User: A tyrosine on a short helix, flanked by loops rich in aromatic residues, marks this site on a phage tail fiber protein from Enterobacteriaceae. How does a nanobody fit it?

The target: MLTLKNITRYIPEFPADFPDVVWLQTEDGLDWYYHRARFADDTVKICYDKTGLIRSFSTDVQHLSPEGFSVTEVSPASIPEGMKDPAGWCWDGKKIKPVTTVVTTRTRAELLADLARLQAEIESLKD

The starting nanobody: QVQLVESGGGLVQAGGSLRLSCAASGYIDDIYIMGWFRQAPGKEREGVAAMYLFGGTTLYADSVKGRFTISRDKGKNTVYLQMDSLKPEDTATYYCAAGEGDKVPKSSVQWGQGTQVTVSS

Structure prediction before any mutation:
Amino acid sequence: MLTLKNITRYIPEFPADFPDVVWLQTEDGLDWYYHRARFADDTVKICYDKTGLIRSFSTDVQHLSPEGFSVTEVSPASIPEGMKDPAGWCWDGKKIKPVTTVVTTRTRAELLADLARLQAEIESLKD
Amino acid sequence: QVQLVESGGGLVQAGGSLRLSCAASGYIDDIYIMGWFRQAPGKEREGVAAMYLFGGTTLYADSVKGRFTISRDKGKNTVYLQMDSLKPEDTATYYCAAGEGDKVPKSSVQWGQGTQVTVSS
């Protein structure tokens, strides 16, 4: 099973003056467009973020938008029966699993602390 | 090192066709992309068409889409540029280029010597 990790933009030495191309590489410097052809035709390609959350999947790797994510392939049998879209599913490196939602009976103080933390995080993302 | 040999340039009337060839030799195992670039006098070099040698993805400049076709021989590192419906604006020196290396920073680009294409009115 092939995995192409942490895909980001880069400037290739081969001239990049073609419209509609955003040049992409893996974290270890492999060109995305060249290496995506190594995925098998009969696998499902899953696109996941740094936390393992699945963002998209397709049997056709060309339908994925891999920038900012990682891509791996699994057999179709590995796709959970309830997975019609990627929401609520994560990749742990071996299996697709439901995201465990922490159901909390938090106190008012705990909720206010979380609110303050989220507000600070949002403020740090300005501009 | 990879060596690139271009052929097929020439003089043609507007509306005509030419087929350019680019043969790669030498250390060809690491070539991942080949393409065509052109430069007219007084202008910057621009990309025309390119092809990934594994998987076969093709790229075209908007100015040539529908008129030019990049292709390759199966199992060879020779690419072709079929140029149809040629216009005087297509007049330029056409360069073949090959991208080497499947990893950055080991990537490098090799260029051919160029072949002249002249399209007369």

Model: That tyrosine is the target's Y34, met by the binder's CDR1 and CDR2, while the framework covers target F14, P15 and F18. Numbering runs sequentially along each chain, without an antibody scheme. Every structure and outcome here comes from computation rather than experiment.

User: Is Y32H in CDR1 good or bad for binding?

Model: Neither, as predicted. Histidine rests on target Y34 as tyrosine does, so either ring seems to serve. The starting design remains the incumbent, the best so far.

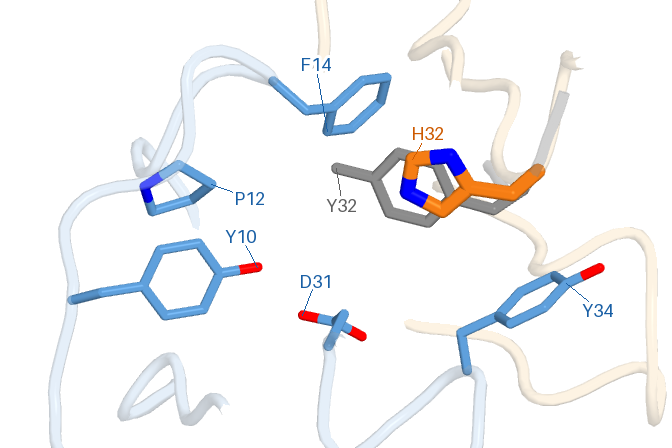
Y32H near target Y34 and F14, with the old side chain gray, the new one orange and target residues blue. In every panel, a dashed line is a polar contact in that particular model; the text follows the consensus of the predictions, so the two can differ.

User: Imagine changing the incumbent by D102Y/P105N in CDR3. How does affinity compare?

Model: Predicted affinity is higher, and both substitutions carry forward. A backbone hydrogen bond from D102 to target H35 gives way to light contact with G29, L30 and H35. Position 105 has no steady contact either way. Binder K103 gains a hydrogen bond to target D28's backbone, and binder V104 meets G29. The loop may settle better, but neither substitution can be credited alone.

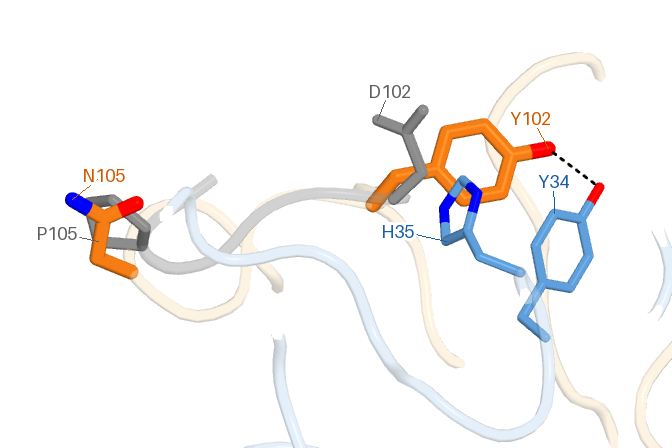
D102Y/P105N with target Y34 and H35.

User: Does K103Y gain or lose affinity?

Model: It gains predicted affinity and becomes the incumbent. Lysine touches target L30 and hydrogen-bonds to D28's backbone; tyrosine gives up that bond and lies across D28, G29 and L30. A broad ring probably suits this turn better.

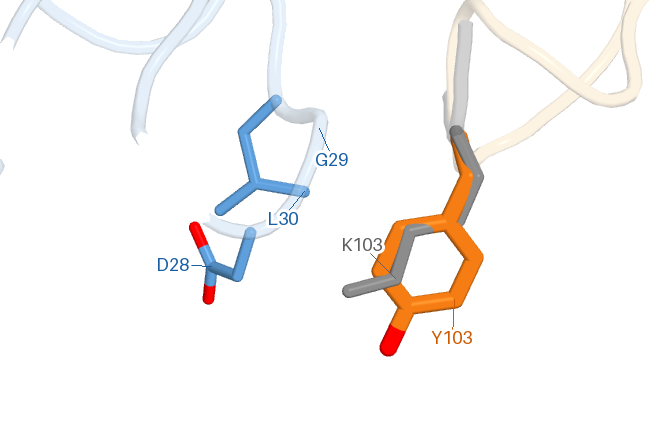
K103Y with target D28, G29 and L30.

User: Good or bad: L59V in CDR2?

Model: Bad for predicted binding, so leucine stays. Valine keeps target F18 and V21 but loses W23, apparently too short to span this hydrophobic patch.

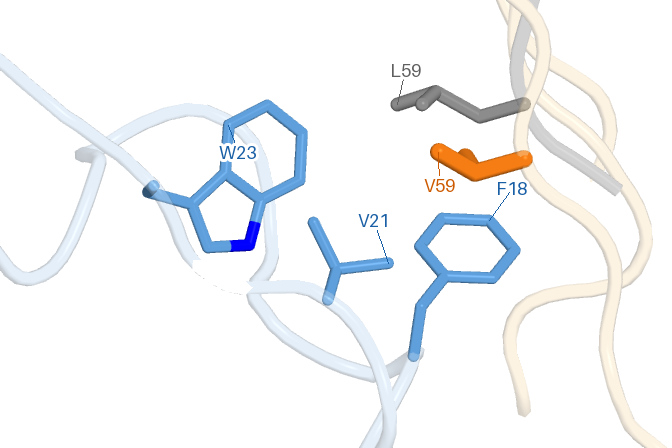
L59V with target F18, V21 and W23.

User: Suppose the only change is A50G, also in CDR2. How does affinity compare?

Model: It is predicted to be lower, and alanine stays. Its methyl sits against target F14 and F18, whereas glycine only grazes F18, probably leaving a gap.

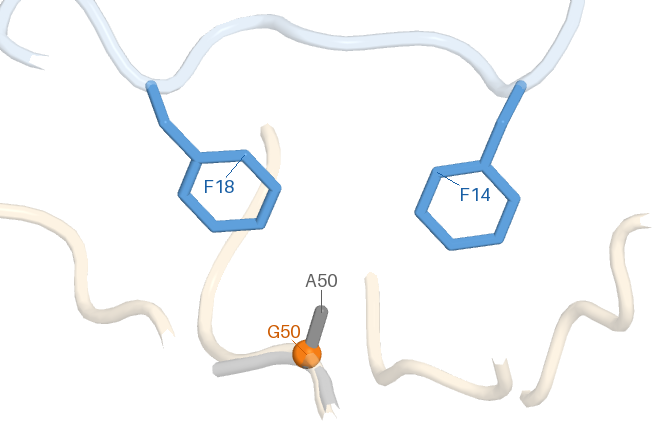
A50G with target F14 and F18.

User: Does L59R gain or lose?

Model: Neither: modelled affinity is conserved, and the incumbent stands. Arginine keeps target V21, loses F18 and W23, and reaches Y33. Its long chain may recover there what it surrenders elsewhere.

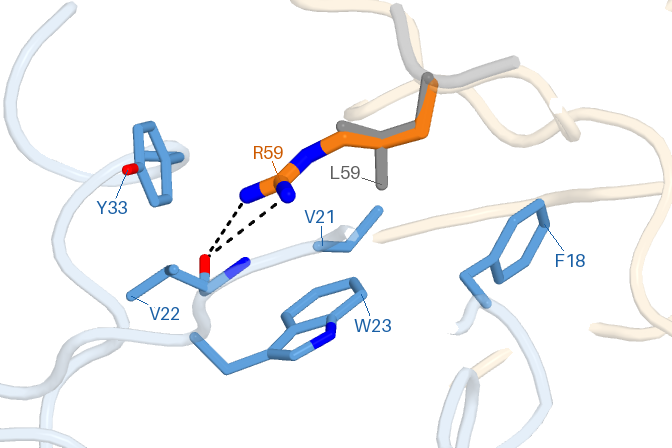
L59R with target F18, V21, W23 and Y33.

User: Is I33V/F54Y, across CDR1 and CDR2, good or bad?

Model: Very bad in the prediction, and neither is kept. In the incumbent, I33 contacts target F14 and W23, and F54 covers Y34, A37 and R38. The variant cannot be placed reliably, so the lost methyl, the added hydroxyl or both could be responsible.

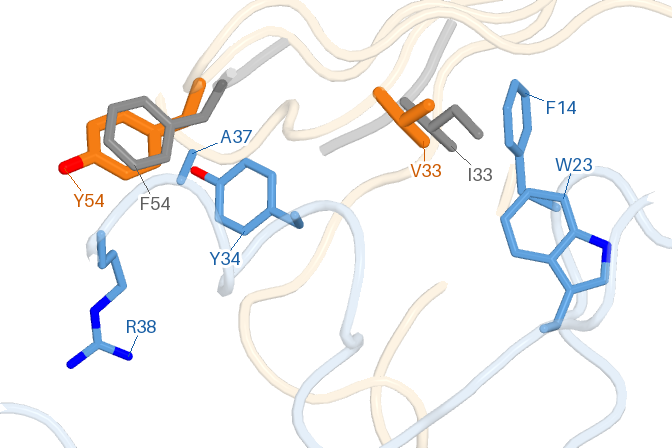
I33V/F54Y with target F14, W23, Y34, A37 and R38.

User: Picture the incumbent with V104Q in CDR3. How does it compare?

Model: Its predicted affinity is far lower, so valine stays. Valine nestles among target Y10, Q25 and D31, with a backbone hydrogen bond to G29. Glutamine yields no dependable binding arrangement; it may be too long and polar for that niche.

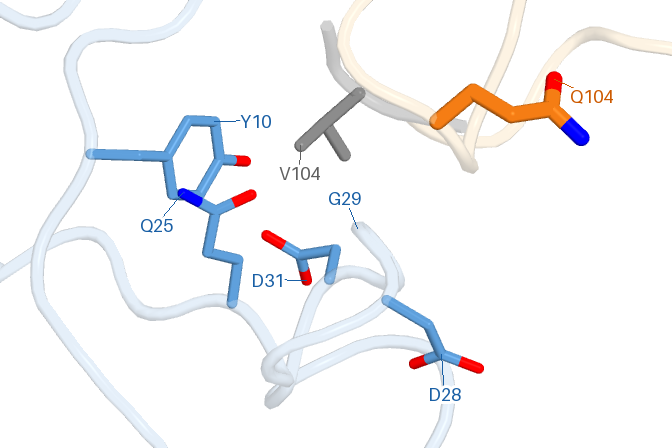
V104Q, laid onto the earlier design's pose, with target Y10, Q25, D28, G29 and D31.

User: Does Y52S in CDR2 gain or lose affinity?

Model: It loses heavily in the prediction and is dropped. Tyrosine hydrogen-bonds to target D31 and presses against D31, Y33 and Y34. With serine the complex is uncertain, plausibly because a hydroxyl without the ring can neither reach nor fill that space.

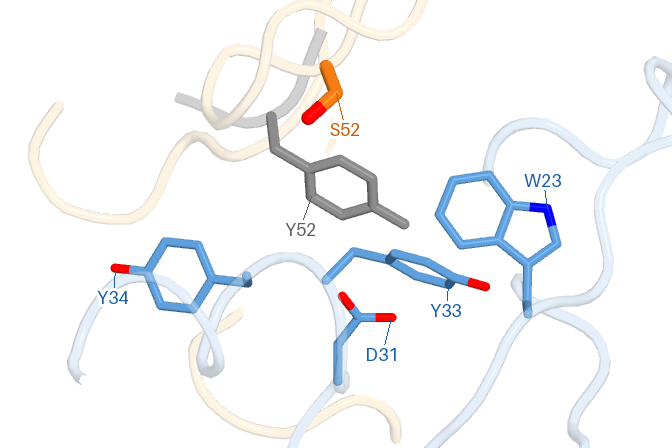
Y52S with target W23, D31, Y33 and Y34.

User: Good or bad: F54I?

Model: Bad, as modelled, so phenylalanine stays. Isoleucine retains target Y34 and A37 but loses R38, suggesting that a flat ring covers this helix face better.

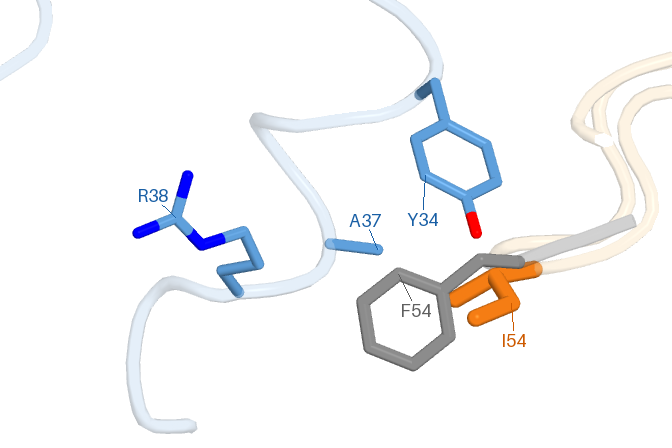
F54I with target Y34, A37 and R38.

User: Imagine A50F instead. Where does affinity land?

Model: Far lower, by prediction, and it is discarded. Phenylalanine touches target F14 and F18 as alanine does, but binder V109 loses target E13 and binder W111 loses P15. The ring may wedge the surfaces apart. Given the glycine result, this space seems sized for a methyl.

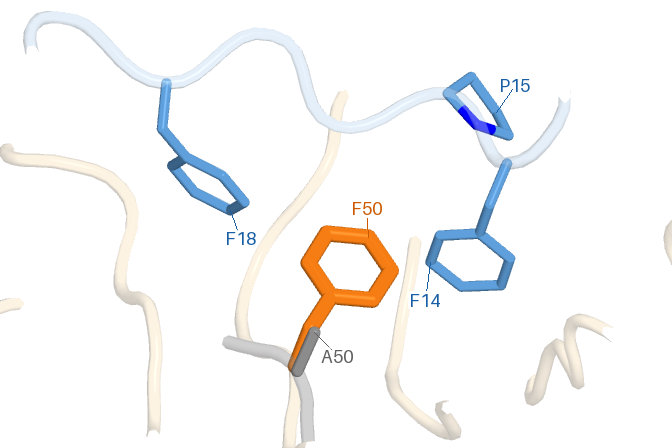
A50F with target F14, P15 and F18.

User: Does L59F gain or lose?

Model: It gains predicted affinity and becomes the incumbent. Phenylalanine keeps leucine's contacts with target F18, V21 and W23 and adds Y33. Coverage seems to matter: valine shrinks it, arginine shifts it and phenylalanine extends it.

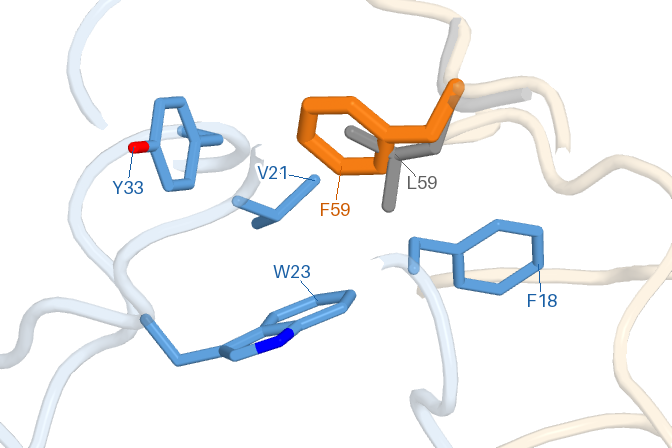
L59F with target F18, V21, W23 and Y33.

User: Is I31D in CDR1 good or bad?

Model: Good for predicted binding, and it carries forward. Isoleucine has no steady contact, whereas aspartate touches and hydrogen-bonds to target Y34. The wider interface shifts too: binder G47 and Y102 gain backbone hydrogen bonds to target D17 and D31, respectively. Binder I33 trades target W23 for P15, Y32 leaves Y34, and A50 leaves F14. The benefit may therefore extend beyond aspartate's own bond.

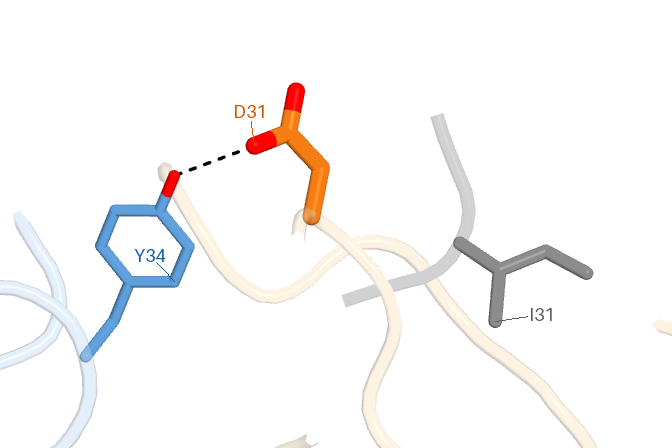
I31D with target Y34, the old binder laid onto the new pose.

User: Suppose the incumbent takes G55R/G99D, in CDR2 and CDR3. How does affinity compare?

Model: It is predicted to be far lower, so both glycines stay. They only brush target A37 and F14, respectively. Arginine bonds to A37's backbone and forms a salt bridge with target D41, while aspartate presses on F14. However, binder R45 loses its salt bridge to target D17, T57 its hydrogen bond to R36, and I33 its contact with P15. Those losses may outweigh the gains, though the blame cannot be divided.

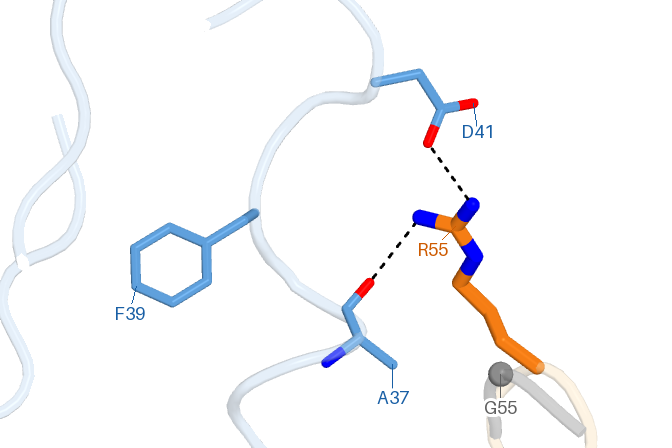
G55R, from G55R/G99D, with target A37, F39 and D41.

User: Does G55W alone gain or lose?

Model: It loses much predicted affinity and is dropped. Tryptophan spreads over target Y34, A37 and R38 and hydrogen-bonds to Y34's backbone, and binder N105 gains contacts around target I11. Yet binder F54 loses target A37, I33 loses P15, and R45 loses D17. Bulk here probably displaces the binder.

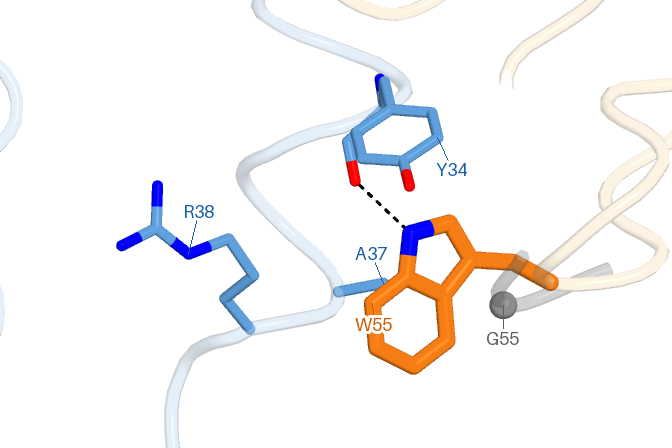
G55W with target Y34, A37 and R38.

User: Good or bad: Y52W?

Model: Very bad, as computed, so tyrosine stays. Tryptophan still hydrogen-bonds to target D31 and touches Y33 and Y34, but loses W23. Binder G47 and T57 also lose their hydrogen bonds to target D17 and R36. With serine faring poorly too, the site appears to fit tyrosine closely.

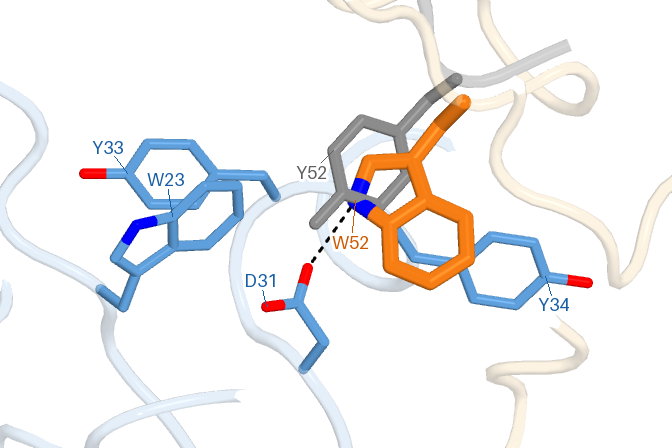
Y52W with target W23, D31, Y33 and Y34.

User: Imagine only A98L in CDR3. How does affinity compare?

Model: Predicted affinity is lower, and alanine stays. Both residues merely skim target F14. Binder I33 loses target P15, but the contacts otherwise explain little.

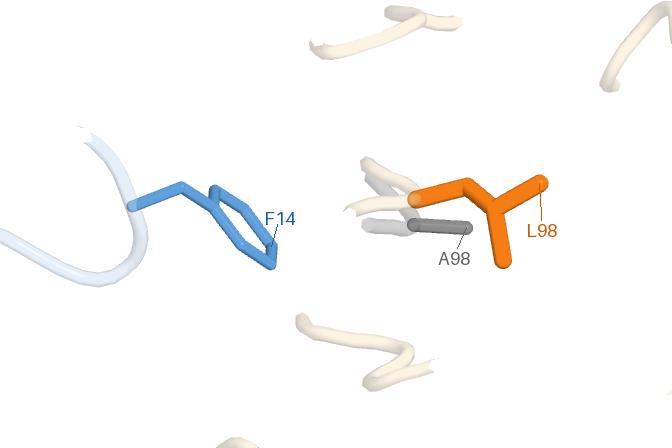
A98L with target F14.

User: Which design comes out best overall?

Model: The one carrying I31D/L59F/D102Y/K103Y/P105N. Its interface is confidently modelled, and its predicted binding is far better than the start's.

Its sequence: QVQLVESGGGLVQAGGSLRLSCAASGYIDDDYIMGWFRQAPGKEREGVAAMYLFGGTTFYADSVKGRFTISRDKGKNTVYLQMDSLKPEDTATYYCAAGEGYYVNKSSVQWGQGTQVTVSS

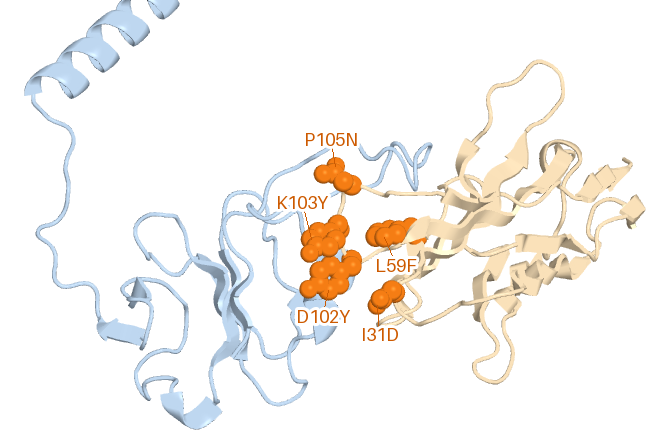
The final complex, target pale blue and binder pale orange, with side chains that differ from the start as orange spheres.

User: What does this target want from a binder?

Model: The predictions favor aromatic rings of the right size in CDR2: tyrosine at 52 against target W23, D31, Y33 and Y34, phenylalanine at 54 on the helix, and phenylalanine at 59 over V21, W23 and Y33. They also favor aspartate at binder 31, bonding to target Y34. In CDR3 they prefer tyrosine at 103 beside target L30 and compact valine at 104, with Y102 and N105 supported only as a pair.

Binder I33 and F37 cover target F14 and P15, while R45 and G47 hold target D17, though none is varied alone. The predictions favor keeping alanine at binder 50 and 98 and glycine at 55. They disfavor shortening 52 or 59, removing the ring at 54, placing glutamine at 104, and adding bulk at 50, 52 or 55, where a larger side chain costs established contacts elsewhere.